Scientist: The target is a PspA/IM30 family protein from a Xanthomonadales bacterium, possibly one domain of it. Its sequence is: MAWWNDILHLLREEAAHHGGQLAGTEQLRQAQRVLERTTRELDDARARAEAARRRMRRAQQDLEALAAGSQGQPSYAERLTDLARALTHESELVATFDAHIERLSAVHDRLDAQLRQLQRDLDMVDTAVGAAATSRAADEHERERRPAPKRSGKTGFRQQRTQAVMDTLEDLPKRRKRDDAQ
The 73-residue minibinder we start from is: SKEDIKKAIKTLVKEKSKKLKKNPKKVEKYLDRIASPDGDEDDIDDFLDYLEKNGISKSMLKVIKMLLKKLIQ

Predicted structure:
């Protein structure tokens, strides 16, 4: 949770510092680190949800077996109550993890798509810069006769893609300080 | 042992709802009707609706329903 604020702070500082090609590349790297960390969080949450599902299935089986066995043991009602409590607890935990996974997956998938698009845009700019360098070499032969005016850059396009990534990062749900111990 | 099942359900609902803790007679009336020879799934659904209105969570309602079906036999 605190690390989201640290990442967002770094991205905002890079954007405020300058809007050049270097800022776009550094913001891309930071967003990729966020994506990697979010992927690990999803994997952890899914593993915990599956563990809770296994405990839930065991509690349900034990409860059904105990209820079918209807022996007059002194602690039978207490044992039923304890198994019913455990089953209820694990069911609520599964629902909580599933809701968190659903929200985080939606933002993760959107962030991943935006980062892939930003990477494609950066690759297209690098290709255009290479083509311009080749044309400049050819134009240097002509420019020694008639100099050409300076070309405009593509910095604004990358800044718009970077801003879209930053906006998506702010949509990530805040994680509560969470103890995973049961 | 239907009495043990009724006791477990009473304990669960009293733990989770102060309203149901203060009115145990109505809970017992529902349970006795479900356990009677005429008890059926409509009586179970009536009781579950009553419990939901008095603050019992959906997760616990599912567990209580499993136990109530044992009372109908």
């Amino acid at each position: 949770m605190a690390w989201w604020n640290d990442i967002l702070h770094l991205l905002r500082e890079e954007a405020a510092h300058h809007g050049g090609q270097l800022a776009g590349t550094e913001q891309l790297r930071q967003a990729q680190r966020v994506l990697e960390r979010t992927t690990r969080e999803l994997d952890d949450a899914r593993a915990r949800a599956e563990a809770a599902r296994r405990r839930m299935r065991r509690a349900q089986q034990d409860l059904e077996a105990l209820a079918a066995g209807s022996q007059g043991q002194p602690s039978y009602a207490e044992r039923l109550t304890d198994l019913a409590r455990a089953l209820t607890h694990e069911s609520e935990l599964v629902a909580t993890f599933d809701a968190h996974i659903e929200r985080l997956s939606a933002v993760h998938d959107r962030l991943d798509a935006q980062l892939r698009q930003l990477q494609r845009d950066l690759d297209m700019v690098d290709t255009a810069v290479g083509a311009a360098a080749t044309s400049r070499a050819a134009d240097e032969h002509e420019r020694e006769r008639r100099p050409a005016p300076k070309r405009s850059g593509k910095t604004g396009f990358r800044q718009q893609r970077t801003q879209a990534v930053m906006d998506t990062l702010e949509d990530l749900p805040k994680r509560r300080k969470r103890d995973d111990a049961q | 042992s239907k009495e043990d099942i009724k006791k477990a359900i009473k304990t669960l609902v009293k733990e989770k709802s102060k309203k149901l803790k203060k009115n145990p007679k109505k809970v017992e009336k529902y349970l006795d009707r479900i356990a009677s020879p005429d008890g059926d799934e409509d009586d179970i659904d009536d009781f579950l609706d009553y419990l939901e209105k008095n603050g019992i969570s959906k997760s616990m309602l599912k567990v209580i329903k499993m136990l109530l079906k044992k009372l109908i036999q």
How far can the outcomes be trusted?

Colleague: Structures and binding effects alike are computed, not measured: each verdict reflects how a structure prediction model judged the interface.

Scientist: Then round 1. The change is L12I, in the binder's helix 1. What does L12 do beforehand?

Colleague: It rests against the target's T81 and A84. With I12, predicted affinity falls sharply, and the model settles on no reliable placement, so there are no new contacts to read. Leucine and isoleucine are equally greasy and the same size, so the likely issue is shape: isoleucine branches nearer the backbone. The starting design remains the incumbent.

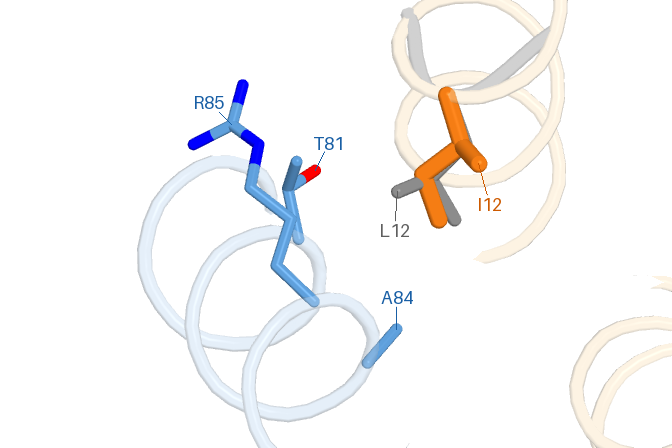
Close-up of L12I with target residues T81, A84 and R85; the old side chain is gray, the new one orange and the target's residues blue. Here and below, any dashes link polar atoms that lie close in one sampled model; only those that persist from model to model count as bonds in the text.

Scientist: Round 2 combines D4S and I5A in helix 1 with M66R in helix 5. What is at stake?

Colleague: D4 lies against the target's Y76 and A77, I5 only grazes L80, and M66 covers Q60, E64 and L87. Together the changes are predicted to weaken binding greatly, again with no trustworthy pose. One plausible factor is R66, which puts a charge where a greasy side chain had met L87, even though E64 nearby carries the opposite charge. The three changes can't be separated, and the incumbent stays.

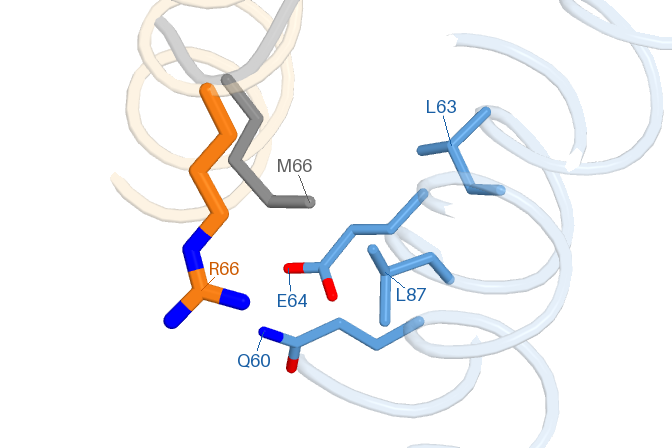
Close-up of M66R, with the variant laid onto the earlier design's pose, near target residues Q60, L63, E64 and L87.

Scientist: Round 3 is A8W and E15D in helix 1, plus M60S in helix 5. A8 sits on the target's L80, E15 forms a salt bridge with R85, and M60 leans on T88. How does the trio do?

Colleague: It is predicted to destabilize the complex severely, and the model can't place the binder with confidence. Tryptophan is far bulkier than alanine, so crowding at position 8 is a fair suspicion. D15 keeps the negative charge on a shorter side chain, and S60 gives up greasy surface, so either could contribute too. The incumbent is unchanged.

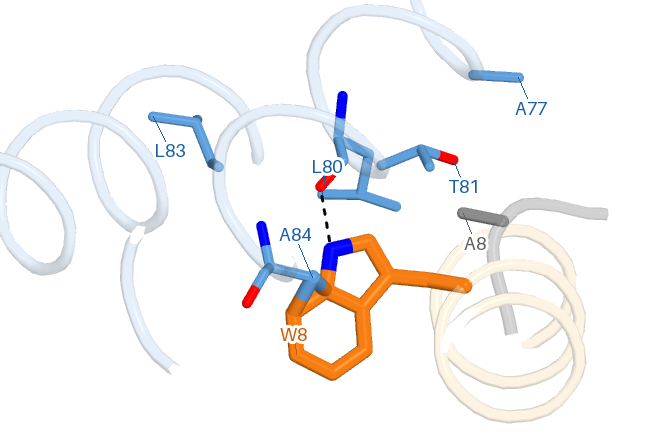
Close-up of A8W with target residues A77, L80, T81, L83 and A84.

Scientist: In round 4 the changes are S1L at the loop start of the chain, and S59A and V63I in helix 5. What do those residues touch?

Colleague: S1 skims S70 and Y76, S59 sits against E92, and V63 packs between A84 and L87. Predicted affinity drops a long way. Here the pose is readable: I63 keeps both neighbors and adds T88, and M66 picks up L63, but A59 has only faint contacts with T88, S91 and E92, and L67 lets go of L63. Losing the polar serine beside E92 may matter, though the round doesn't isolate it. The starting design is still the incumbent.

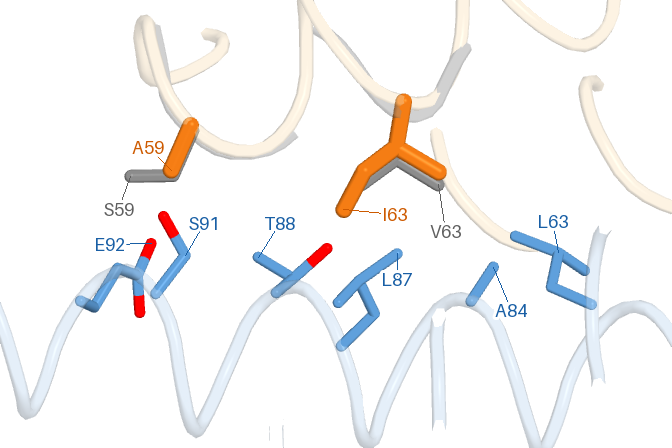
Close-up of V63I and S59A with target residues L63, A84, L87, T88, S91 and E92.

Scientist: Round 5 pairs A8V with V63T. So alanine on L80 becomes a larger valine, and the valine on A84 and L87 becomes a threonine of similar size.

Colleague: This pair is predicted to bind more tightly, a clear gain, and it becomes the incumbent. V8 now reaches A77, L80 and T81, while T63 keeps A84 and L87 and adds a hydrogen bond to T88. There is a cost, since D4 and K7 lose their hold on A77 and T11 loses T81. A little more greasy surface at 8 and a polar group facing T88 are the likely benefits, but the two changes are never tested apart.

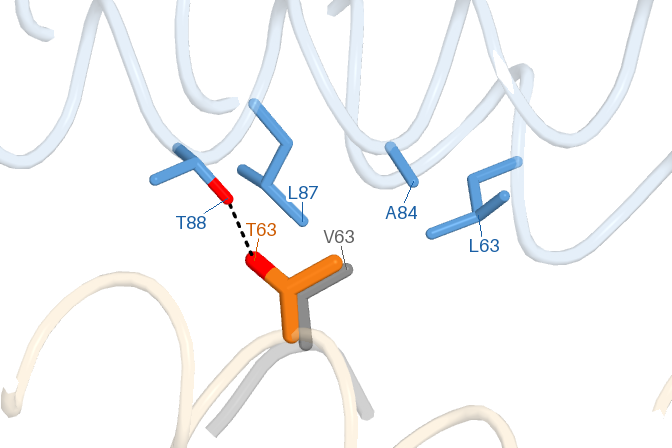
Close-up of V63T with target residues L63, A84, L87 and T88.

Scientist: Round 6, on that new incumbent: S1Q, L12Q and M60L. L12 now lies on A84 alone, M60 is on T88, and S1 has no steady partner.

Colleague: Predicted affinity falls steeply. Q1 finds Q71, L60 stays on T88, S59 gains S91 and M66 gains L63, yet Q12 merely brushes T81, A84 and R85. A polar side chain replacing a greasy one against alanine is the likeliest weakness, although the other two changes share the blame. The incumbent holds.

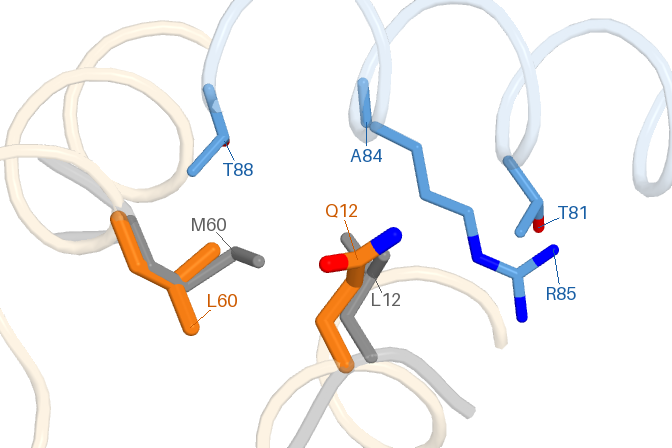
Close-up of L12Q and M60L with target residues T81, A84, R85 and T88.

Scientist: Round 7 has K7R in helix 1, S57T in the loop before helix 5, and M60Y. Are the first two doing much?

Colleague: Little: K7 grazes A77 and S57 grazes E92, while M60 rests on T88. The combination is predicted to bind more weakly, by a plain margin. All three replacements keep their old partners, and M66 even adds L63, so the contacts don't explain the loss. The incumbent stays in place.

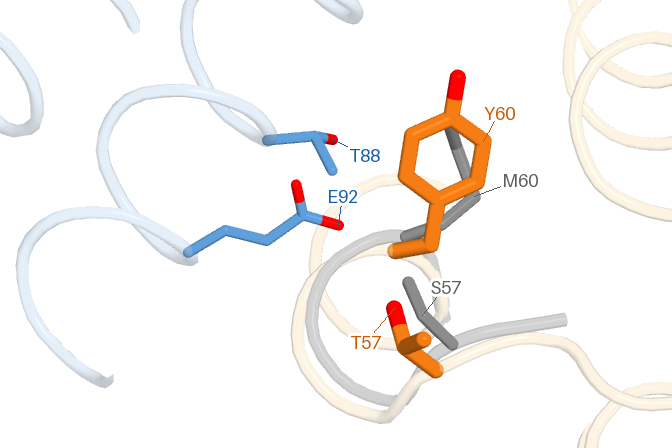
Close-up of M60Y and S57T with target residues T88 and E92.

Scientist: Round 8 brings in three aromatics: E15W in helix 1, and L67F and K70Y in helix 5. E15 holds its salt bridge to R85, L67 packs on L80, and K70 lies along A67.

Colleague: The trio is predicted to destabilize the complex badly, and no placement can be relied on. W15 can't form the salt bridge with R85, and the other two add bulk beside L80 and A67. Any of these could be responsible. The incumbent is kept.

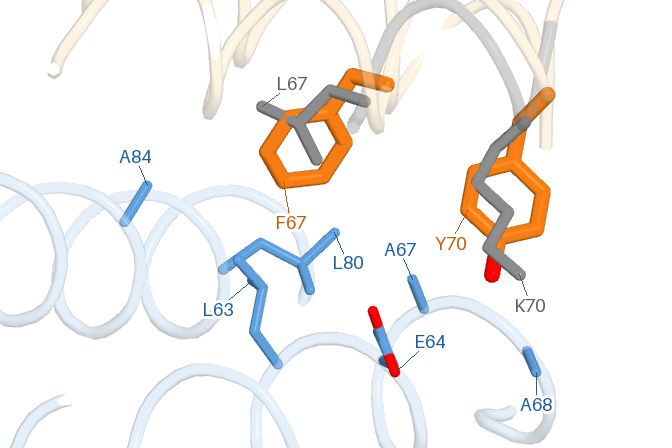
Close-up of L67F and K70Y with target residues L63, E64, A67, A68, L80 and A84.

Scientist: Round 9 is S1R with T63L. T63 has A84, L87 and the hydrogen bond to T88, and S1 has nothing steady.

Colleague: Predicted affinity falls heavily and the pose is unreliable. Leucine can't make a side-chain hydrogen bond, so the link to T88 would go, which is a reasonable inference for at least part of the loss. R1 came along as well, so the case against L63 isn't clean. The incumbent survives.

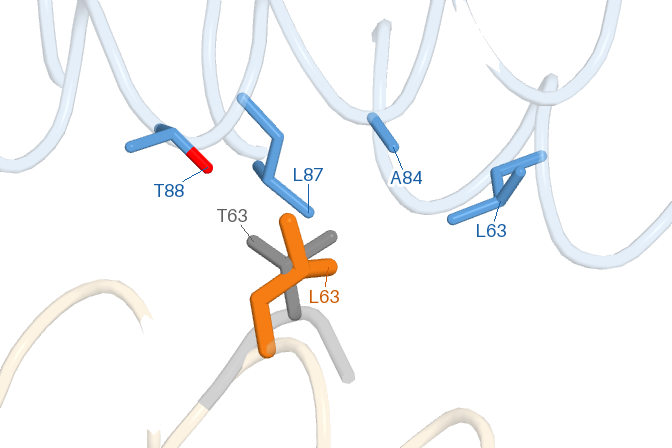
Close-up of T63L with target residues L63, A84, L87 and T88.

Scientist: Round 10 is a single change, M66I, in helix 5. M66 covers Q60, E64 and L87.

Colleague: On its own, it is predicted to stabilize the complex clearly, so the design with I66 becomes the incumbent. Oddly, I66 keeps Q60 and E64 but gives up L87, while S59 gains S91. The contact list doesn't account for the gain. Perhaps a stiffer greasy side chain simply suits the spot better than flexible methionine.

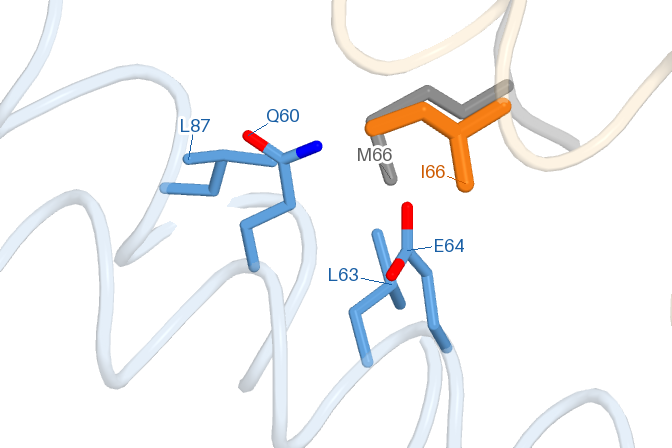
Close-up of M66I with target residues Q60, L63, E64 and L87.

Scientist: Round 11 is M60Y alone, so tyrosine takes the place of the methionine on T88.

Colleague: Predicted affinity falls, by a plain amount rather than a collapse. Y60 still packs on T88, so the contacts offer no explanation; the aromatic ring's bulk is only a guess. Tyrosine here is unfavorable even without other changes, and the incumbent is retained.

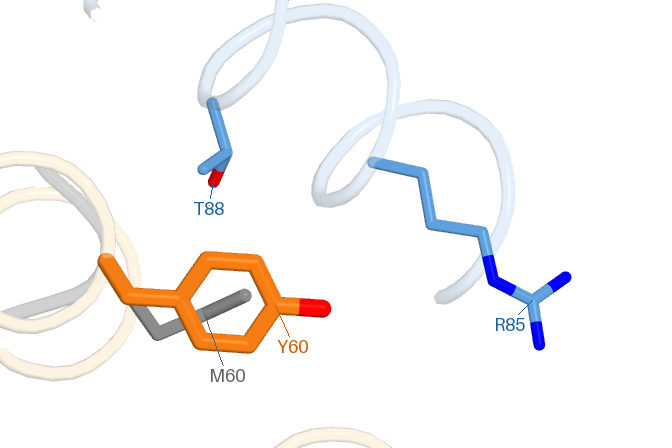
Close-up of M60Y with target residues R85 and T88.

Scientist: Round 12 takes L12K, S59N and I66F together. L12 is on A84, S59 on S91, and I66 on Q60 and E64.

Colleague: The set is predicted to bind much more weakly, with no dependable pose. It puts a charge at a greasy contact and a large ring at position 66, and either may be harmful. Nothing in the round singles one out. The incumbent stands.

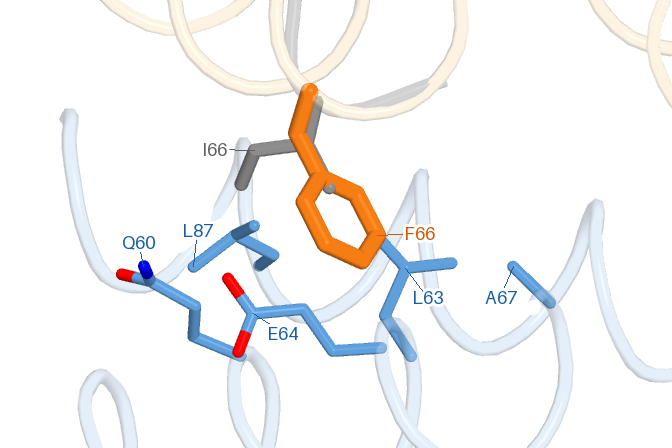
Close-up of I66F, with the variant laid onto the earlier design's pose, near target residues Q60, L63, E64, A67 and L87.

Scientist: Round 13 is S1V and E15K. S1 just grazes Y76, and E15 still pairs with R85.

Colleague: Predicted affinity declines plainly. V1 does find Q71, but K15 sets a positive charge close to the positive R85, where there had been a salt bridge. That repulsion is the likelier cause, though V1 can't be cleared. The incumbent carries on.

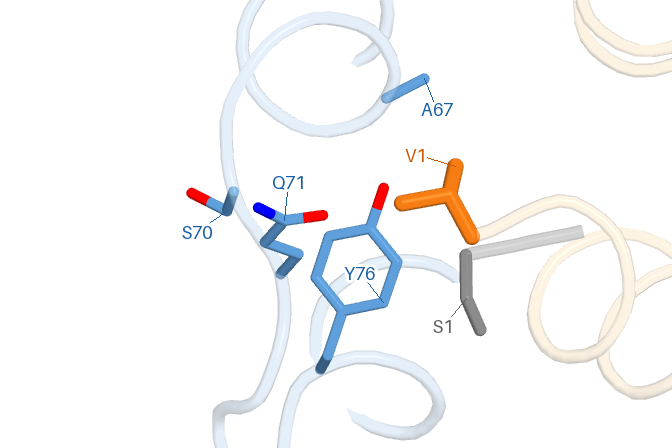
Close-up of S1V with target residues A67, S70, Q71 and Y76.

Scientist: Round 14 changes three helix 5 positions: S59H, M60E and K70A. They start out on S91, T88 and A67 respectively.

Colleague: Together they are predicted to bind more tightly, a clear improvement, and they are carried into the incumbent. H59 makes a hydrogen bond to S91 and also packs on E92. E60 stays against T88 and adds a hydrogen bond to it. A70 keeps A67 with a much smaller side chain. Polar groups meeting polar partners is the probable theme, but credit can't be divided among the three.

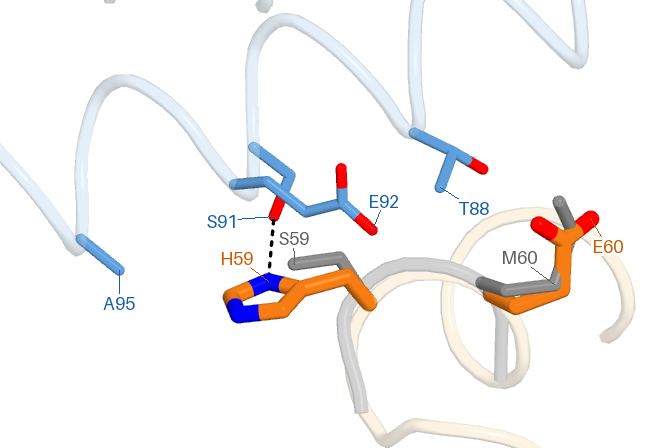
Close-up of S59H and M60E with target residues T88, S91, E92 and A95.

Scientist: Round 15 is L12K by itself, with L12 still on A84.

Colleague: The change is predicted to weaken binding plainly. K12 continues to touch A84, but V8 loses T81. A charged end suits a small greasy neighbor poorly, and R85 close by is positive too. The incumbent stays as it was.

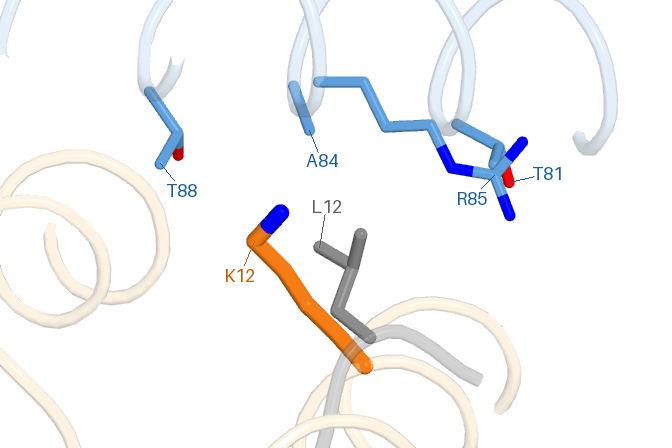
Close-up of L12K with target residues T81, A84, R85 and T88.

Scientist: So which design finishes on top?

Colleague: The round 14 design, carrying A8V, S59H, M60E, V63T, M66I and K70A. Its predicted affinity is far above the starting design's, and its modelled interface is confident.
The final sequence is: SKEDIKKVIKTLVKEKSKKLKKNPKKVEKYLDRIASPDGDEDDIDDFLDYLEKNGISKHELKTIKILLKALIQ

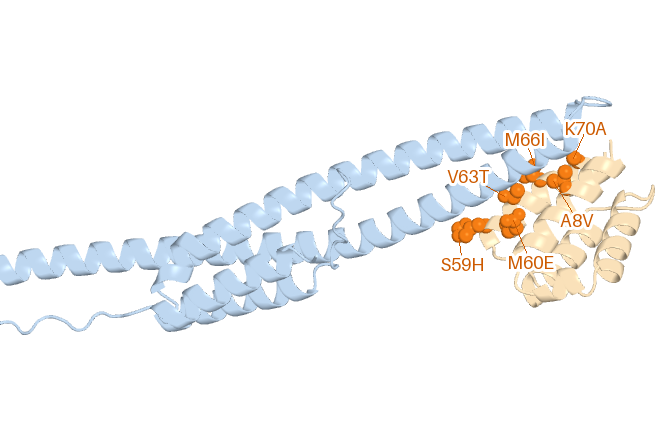
The whole final complex, with the target pale blue, the binder pale orange and the side chains that differ from the start shown as orange spheres.

Scientist: What does this target want from a binder, then?

Colleague: Two helices that combine greasy contacts with a few well-placed polar ones. In helix 1, the predictions favor leucine at 12, against A84: isoleucine and lysine each lose alone, and glutamine loses in company. They favor a glutamate at 15 facing R85, since aspartate, tryptophan and lysine all appear in losing rounds, though always with other changes. Valine at 8 does well alongside T63, while tryptophan there sits in a failed trio.

In helix 5, threonine at 63 fits A84, L87 and T88, and isoleucine at 66 is the one gain tested singly. Histidine at 59 and glutamate at 60 suit S91, E92 and T88, and a small alanine at 70 suits A67, with the credit shared. Leucine at 67 is worth keeping against L63.

Scientist: And what should be avoided?

Colleague: Tyrosine at 60 and polar or charged residues at 12. More tentatively, avoid big aromatics at 8, 15, 66, 67 and 70, and positive charge near R85. Position 1 offers little: four replacements all sit in losing rounds, none tested alone. All of this is what the predictions favor; whether any of these designs really binds is unknown.